Changing a minibinder against an exonuclease domain-containing protein

The target is an exonuclease domain-containing protein from the Patescibacteria group.

Target sequence, possibly one domain of the protein: MQRNDLLVWMDLEMTSLRDVLTDKITEIAVVLTDKDLNIVAEGPDIVIQVDQALFDNIPSSARSTHDESGIEAAVAKSTVTAEQAEREILAFLKEHVTPQSAPLCGNSIHMDRHFLCIHMRSVSDYLFYRCIDVSSIKELARRWNQPLYEEAEQRKGIKPHRAKADIMKSIEELRFYRDNFFNI

Starting binder sequence: GKEERDKLFAGMTSEDLNDKIFYQGLKIRAVAEQGDKAKAKRMRDALDKFDDEYMAVKKAEAAQ

Here is the predicted structure of the unmutated complex.
Amino acid sequence: MQRNDLLVWMDLEMTSLRDVLTDKITEIAVVLTDKDLNIVAEGPDIVIQVDQALFDNIPSSARSTHDESGIEAAVAKSTVTAEQAEREILAFLKEHVTPQSAPLCGNSIHMDRHFLCIHMRSVSDYLFYRCIDVSSIKELARRWNQPLYEEAEQRKGIKPHRAKADIMKSIEELRFYRDNFFNI
Amino acid sequence: GKEERDKLFAGMTSEDLNDKIFYQGLKIRAVAEQGDKAKAKRMRDALDKFDDEYMAVKKAEAAQ
């Protein structure tokens, strides 16, 4: 049964960040929470087959991230096309989420939305137009309570740069800010 | 030097630099689409400074 009160958490990994038109999504994951940040459902985490040549000329920052995460080897093993991944993500959303009711949530999620709009338009169009960007809350914490911001960053630790694991860290980060930064 | 780099990138984490690289890429595309290919090329060449700073900040973060 579809719900209209869910938060849709996503994370995308890309070949690089330099050009949203030519870079491709290499991994996508989705997790659903309620308003209280309890996990309602864990969706697919899909590594997407892309042309291996796209890894040949990426900037050193992207190369470094991919070496740490192991995503290039995972991409080489994948047989899932971007179109298949889009269908699987959309099917999961349709199973649980009322159309255009759930905001897109994550860190720097505006970048993920750009990639979805270009490369997985049906997923982008299924979500509510607003986002909940934990990075925006982090910017407020940096300005209004810098010791708390520093504690949050320390707790976050090393990001694995793999989609579902990064989602779980984003949810944990928002829980920390809910409990320590907001008076609710 | 370090002082000039610090002024340009003051206080940025590696995550912040990734965001900046992404949005710089959007600006470069817009400049190229408006027809100023020479400026777009200069801006693309300058992205290497952002990439270099990312690597330096990432190394410093790992040492923490």
């Amino acid at each position: 049964m579809q719900r209209n009160d869910l938060l849709v958490w996503m994370d995308l990994e890309m070949t690089s960040l330099r050009d949203v038109l030519t870079d491709k999504i290499t991994e996508i994951a989705v997790v659903l929470t309620d308003k209280d940040l309890n996990i309602v459902a864990e969706g697919p985490d899909i590594v997407i087959q892309v042309d291996q040549a796209l890894f040949d000329n990426i900037p050193s920052s992207a190369r470094s991230t991919h070496d740490e995460s192991g995503i290039e080897a995972a991409v080489a093993k994948s047989t899932v096309t971007a179109e298949q991944a889009e269908r699987e993500i959309l099917a999961f959303l349709k199973e649980h989420v009322t159309p255009q009711s759930a905001p897109l949530c994550g860190n720097s999620i505006h970048m993920d939305r750009h990639f979805l709009c270009i490369h997985m338009r049906s997923v982008s169009d299924y979500l509510f137009y607003r986002c909940i960007d934990v990075s925006s809350i982090k910017e407020l914490a940096r300005r209004w309570n810098q010791p708390l911001y520093e504690e949050a960053e320390q707790r976050k630790g090393i990001k694995p740069h793999r989609a579902k694991a990064d989602i779980m860290k984003s949810i944990e980060e928002l829980r920390f800010y809910r409990d320590n930064f907001f008076n609710i | 030097g370090k002082e000039e780099r610090d002024k340009l990138f003051a206080g940025m984490t590696s995550e912040d630099l990734n965001d900046k690289i992404f949005y710089q890429g959007l600006k470069i595309r817009a400049v190229a689409e408006q027809g100023d290919k020479a400026k777009a090329k200069r801006m693309r060449d300058a992205l290497d400074k952002f990439d270099d700073e990312y690597m330096a900040v990432k190394k410093a973060e790992a040492a923490q």

All the structures and rankings here come from computed predictions, and none from measurements of binding.

What does Glu15→Asp, in the binder's second helix, do to the starting design? It ranks about the same, so the starting design remains the current lead. Glu15 forms salt bridges with the target's Lys138 and Lys156 while sitting near the like charge of its Glu153. The shorter Asp gives up both the bridges and the possible repulsion, and only grazes target Lys159, so loss and relief may cancel.

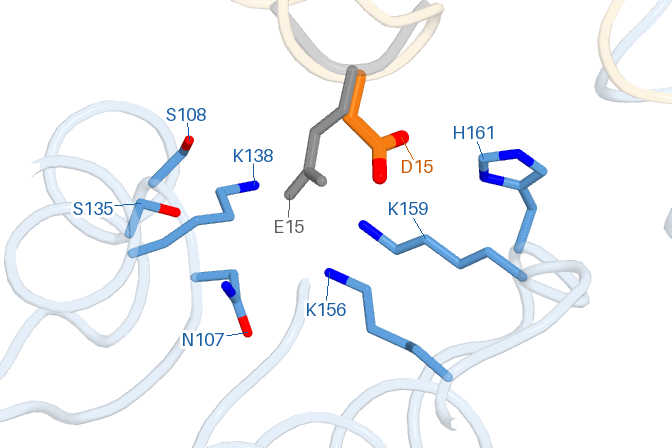
Glu15→Asp, with the old side chain in gray, the new one in orange, and target residues including Lys138, Lys156 and Lys159 in blue. Here and below, any dashes link polar atoms that lie close in one sampled model; the text goes by what most predictions agree on, which may be fewer bonds.

How does the pair Phe22→Ser/Asp51→Asn fare? It ranks far lower. In the current lead, Phe22 on the second helix nestles among the target's Val20, Met111, His114 and Phe115, and Asp51 on the third hydrogen-bonds to target Ser60 and Ser61. Without the ring and the charge, the binder cannot be placed reliably, and either change could be responsible.

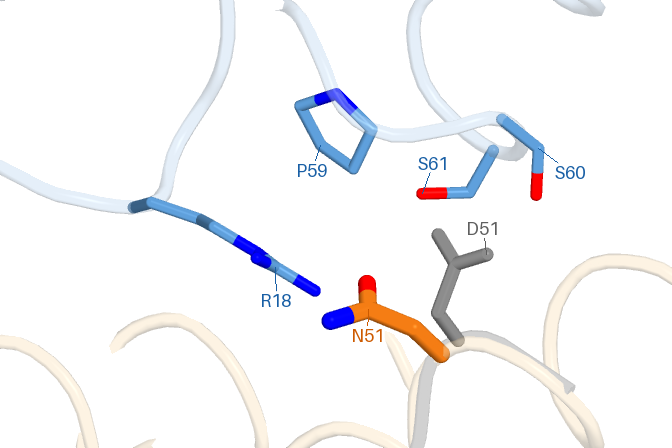
Asp51→Asn, overlaid on the earlier design's pose, with target Arg18, Pro59, Ser60 and Ser61.

What about two changes in the third helix, Asp48→Trp/Lys58→His? This variant falls far below the current lead. Asp48 and Lys58 form salt bridges with the target's Arg18 and Glu68, respectively, and the variant has no dependable docked position. Losing these charge pairs is a plausible cause, as is the bulk of Trp, but the round cannot separate them.

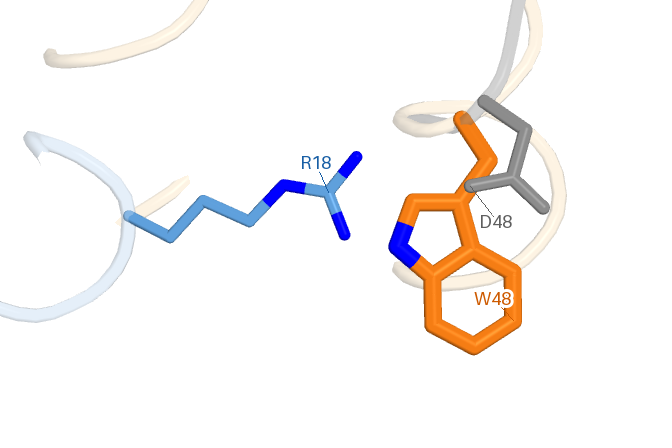
Asp48→Trp, overlaid on the earlier design's pose, beside target Arg18.

Where does Phe22→Ile leave the design? Much lower in the ranking, with its placement on the target uncertain. Ile is hydrophobic too, but it is smaller and branches close to the backbone. It probably cannot cover the target's Val20, Met111, His114 and Phe115 as a flat aromatic ring does.

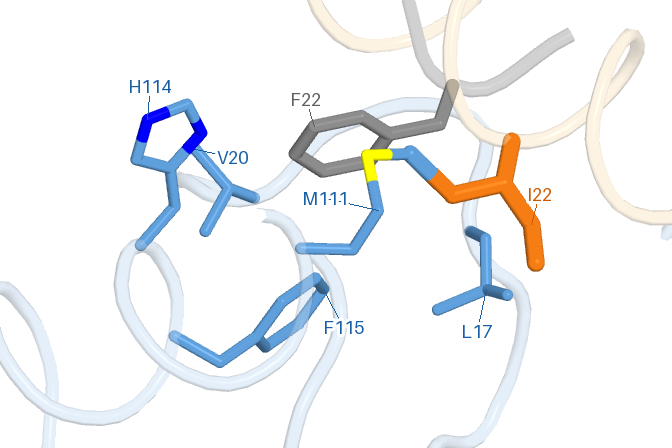
Phe22→Ile among target Leu17, Val20, Met111, His114 and Phe115.

What happens with Glu15→Ala? The design ranks far lower. Ala cannot pair with the target's Lys138 or Lys156, and no clear binding arrangement is predicted. Since Asp also loses those bridges yet is tolerated, a negative charge near these lysines may matter more than any particular salt bridge.

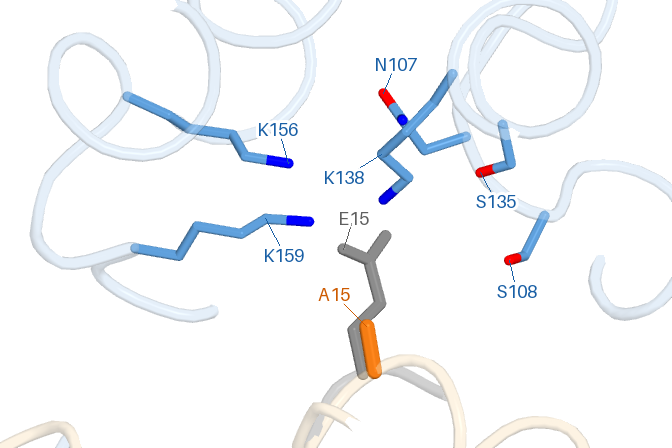
Glu15→Ala, overlaid on the earlier design's pose, near target Ser135, Lys138 and Lys156.

How does Tyr23→Gln, in the second helix, compare with the current lead? It comes out far lower. Tyr23 both hydrogen-bonds to the target's His110 and lies against it, whereas the variant's position is unresolved. Gln can still form hydrogen bonds, which suggests that the reach or broad surface of the Tyr ring counts.

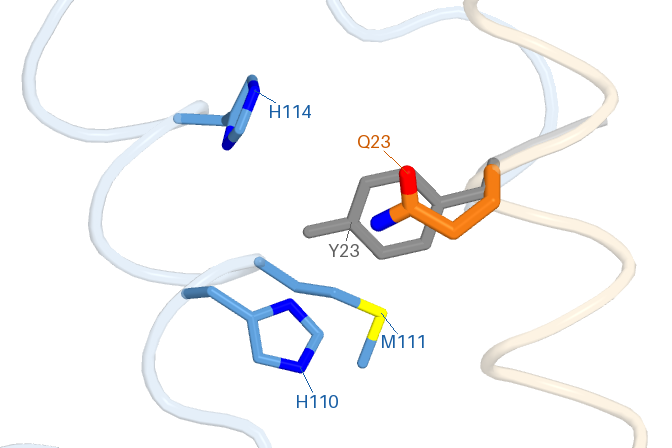
Tyr23→Gln, overlaid on the earlier design's pose, with target His110, Met111 and His114.

Further along that helix, what does Arg29→Tyr do? It sends the design far down the ranking. Arg29 rests against the target's Leu21, and with Tyr the prediction no longer settles on a trustworthy complex. A large, rigid ring may fit poorly where a flexible chain can adapt.

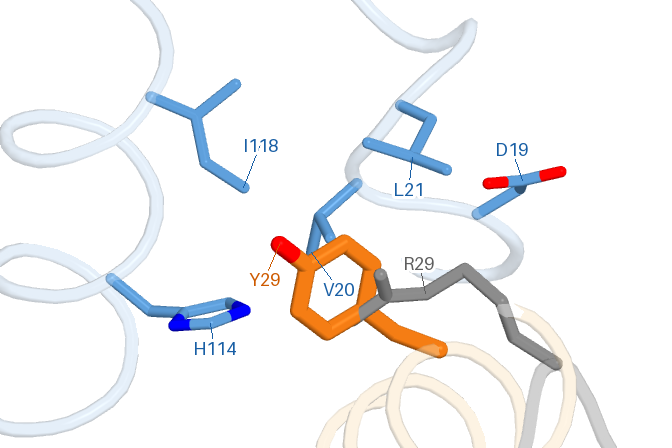
Arg29→Tyr near target Asp19, Val20, Leu21, His114 and Ile118.

What is the effect of Asp48→Glu? The variant ranks lower. Glu keeps the charge that Asp48 uses to pair with target Arg18, yet the docking becomes uncertain. One extra methylene group may put that charge in a less suitable place.

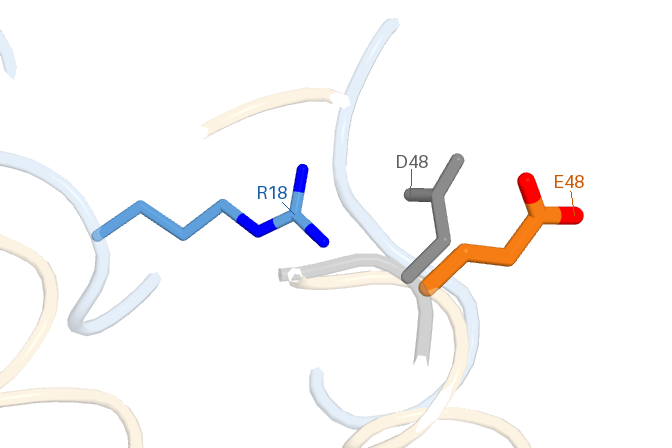
Asp48→Glu beside target Arg18.

How does Glu15→Gln/Leu26→Met turn out? It ranks far below the current lead, without a reliable modelled complex. Gln removes the charge facing the target's Lys138 and Lys156, while Met replaces a second-helix Leu that touches target Val20 and His114. The result fits a need for an acid at position 15, though Met could also contribute.

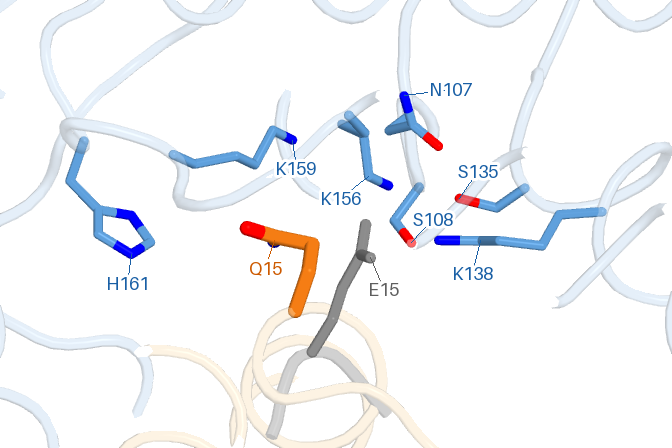
Glu15→Gln with target residues including Ser108, Ser135, Lys138 and Lys156.

What follows from Tyr23→His? A far lower rank, and no well-defined position on the target. His is aromatic and can hydrogen-bond, but it is shorter than Tyr. Taken with the Gln result, this suggests that engaging target His110 takes the larger ring and the hydroxyl at its tip.

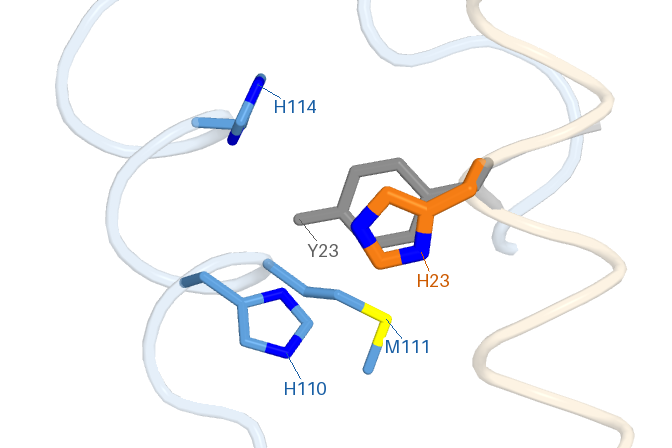
Tyr23→His, overlaid on the earlier design's pose, with target His110, Met111 and His114.

How does the design respond to Ile21→Arg in the second helix? It ranks much lower. Ile21 only brushes the target's Leu17, Arg18 and Ser61, so lost contacts hardly explain why the variant cannot be placed with confidence. A long, positive side chain may crowd this spot or repel target Arg18.

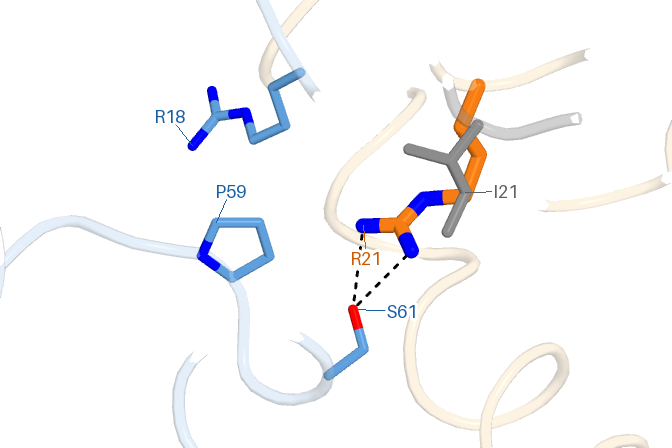
Ile21→Arg near target Arg18, Pro59 and Ser61.

What does Arg29→Asn do? It ranks higher and becomes the current lead. Asn keeps the contact with target Leu21 and adds a hydrogen bond to target Asp19. A short polar side chain seems to meet this loop better than either the long Arg or the bulky Tyr.

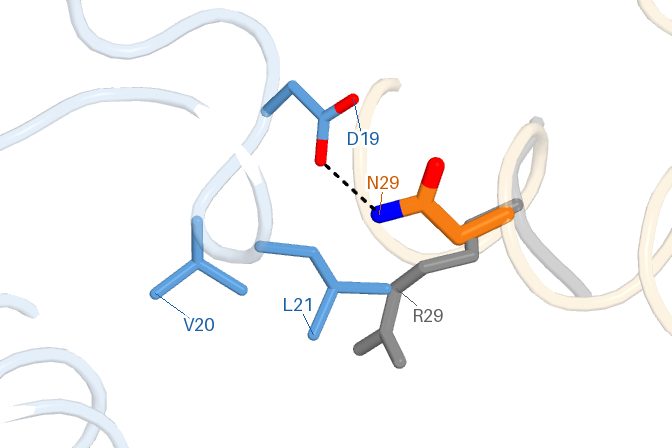
Arg29→Asn beside target Asp19, Val20 and Leu21.

Where does Asn29→His/Leu47→Trp land? Below the current lead, so neither change is kept. His preserves both contacts with target Asp19 and Leu21, but Trp47, in the third helix, loses the contact Leu makes with target Arg18. Nearby, binder Arg44 gains a salt bridge to target Asp19 while approaching the like charge of Arg18, and binder Asp51 loses a hydrogen bond to target Ser60. These shifts may trace to Trp, but neither change is tested alone.

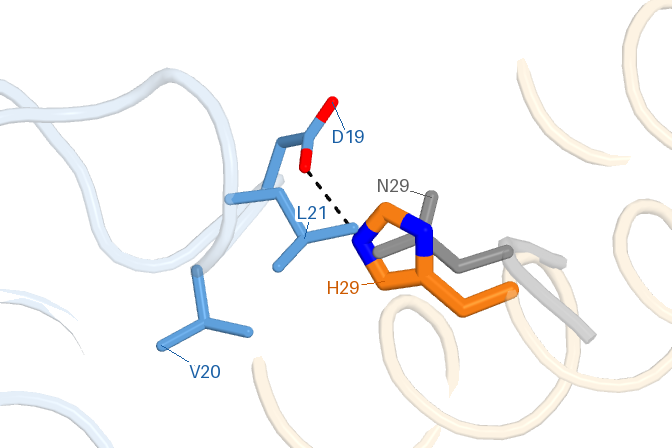
Asn29→His beside target Asp19, Val20 and Leu21.

What comes of Ser14→Phe, early in the second helix? The design ranks far higher and takes over as the current lead. Ser14 has no lasting contact with the target, whereas Phe reaches its Ser61 and His161. The ring probably buries surface that the small Ser leaves open. Elsewhere, binder Arg44 and Asp48 replace Leu47 in lying against target Arg18, while binder Asp51 loses a hydrogen bond to target Ser60 and binder Tyr54 its contact with target Ser61.

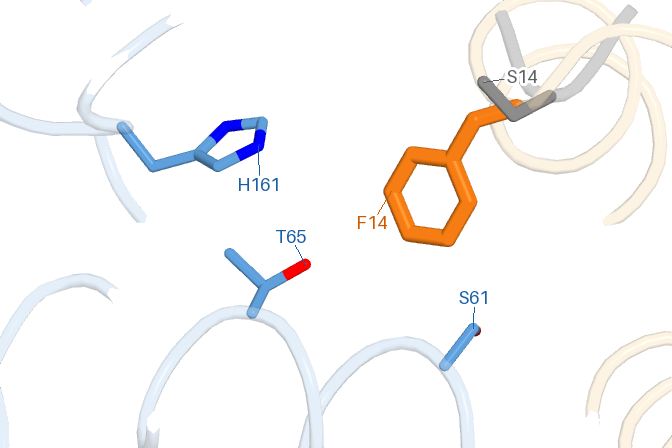
Ser14→Phe with target Ser61, Thr65 and His161.

How does Phe22→Tyr/Tyr23→Lys compare? It ranks far lower, and the predicted complex is unreliable. The first change adds a hydroxyl at the largely hydrophobic patch around target Val20 and Phe115, and the second removes the ring that meets target His110. Either could do the damage.

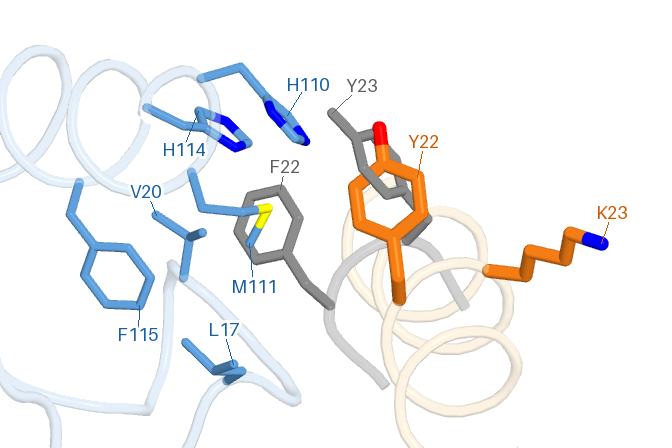
Phe22→Tyr/Tyr23→Lys with target Val20, His110, Met111, His114 and Phe115.

And what of Phe22→Leu? This design sits far below the current lead. Leu still touches target Met111 but loses Val20, His114 and Phe115. Binder Asn29 also slips off target Leu21, though binder Asn18 picks up Met111. As with Ile, hydrophobicity seems insufficient without the size and shape of Phe.

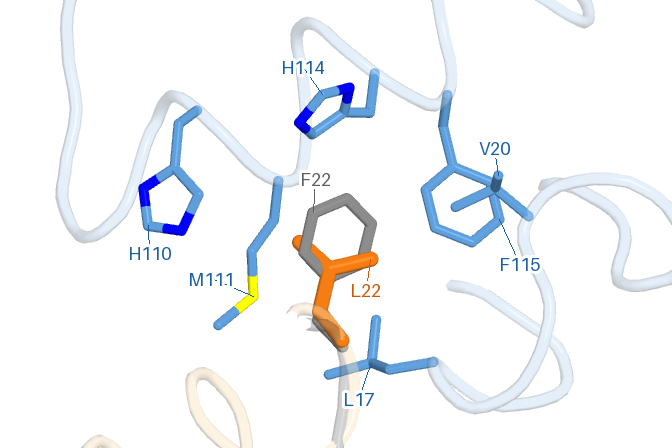
Phe22→Leu among target Leu17, Val20, Met111, His114 and Phe115.

What happens with Gly11→Gln/Asp19→Glu? The pair ranks higher, and both changes pass into the current lead. The binder's Asp19, in the second helix, hydrogen-bonds to target Ser108. The longer Glu keeps that bond and also lies against the target's Ser108, His110 and Met111. Position 11, in the first helix, has no consistent target contact before or after, although Gln generally favors a helix more than Gly does. The added packing is a plausible explanation, but the two effects are not separated.

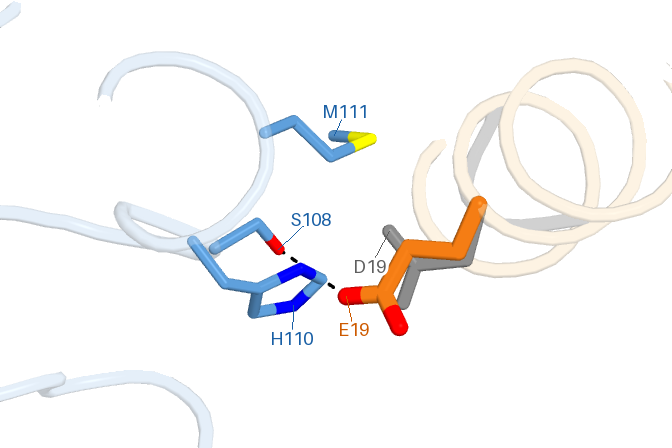
The binder's Asp19→Glu with target Ser108, His110 and Met111.

What does Lys39→Glu/Val57→Phe, in the third helix, do? The rank is essentially unchanged, and the current lead stays. Neither position holds a contact with the target before or after, which probably explains why a reversed charge and a new ring matter so little.

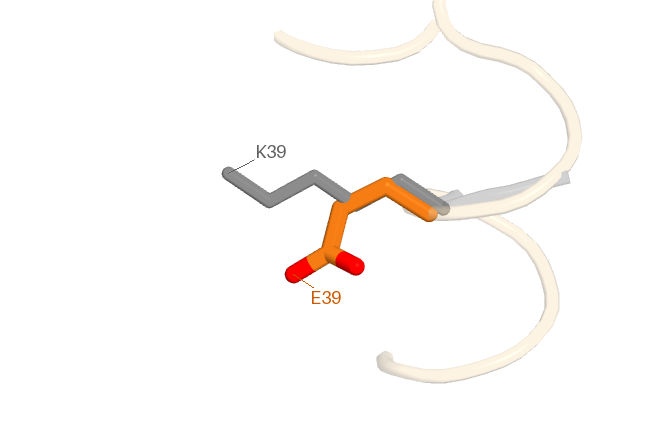
Lys39→Glu, with no target residue close enough to be drawn.

The best design overall carries Gly11→Gln/Ser14→Phe/Asp19→Glu/Arg29→Asn. It ranks far higher than the starting design, and its interface is predicted with confidence.

Final binder sequence: GKEERDKLFAQMTFEDLNEKIFYQGLKINAVAEQGDKAKAKRMRDALDKFDDEYMAVKKAEAAQ

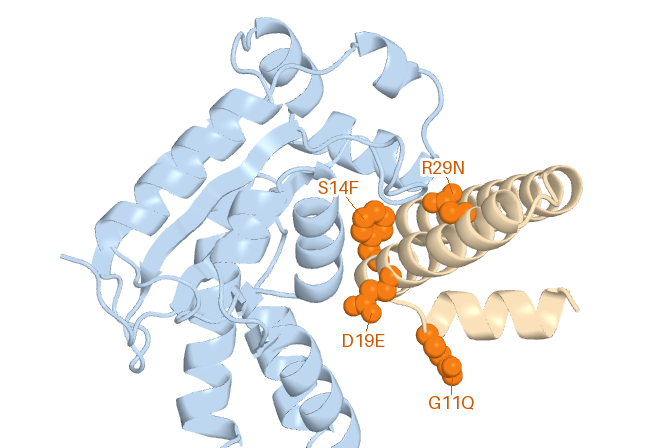
The whole final complex, with the target in pale blue, the binder in pale orange, and side chains that differ from the start as orange spheres.

The predictions favor a binder whose second helix presents aromatic rings to this target. Phe22 covers the target's Val20, Met111, His114 and Phe115, and Tyr23 meets its His110 with both packing and a hydrogen bond. Phe14, the source of the largest gain, rests on target Ser61 in the final model.

Around these rings, the predictions favor polar side chains of suitable charge and length. Position 15 does best with an acid, and the final Glu15 pairs with target Lys138 and hydrogen-bonds to target Ser108 and Ser135. Glu19, favored in company with Gln11, reaches the target's Ser108, His110 and Met111, while a compact Asn29 suits its Asp19 and Leu21. On the third helix, the short Asp48 pairs with target Arg18, and Asp51 hydrogen-bonds to target Ser60 and Ser61.

The changes to avoid, by these predictions, are aliphatic substitutes for Phe22, shorter substitutes for Tyr23, a neutral residue at 15, Arg at 21, Tyr at 29 and a longer acid at 48. Even a swap within one chemical class can rank lower here, so shape and reach deserve as much attention as charge and hydrophobicity.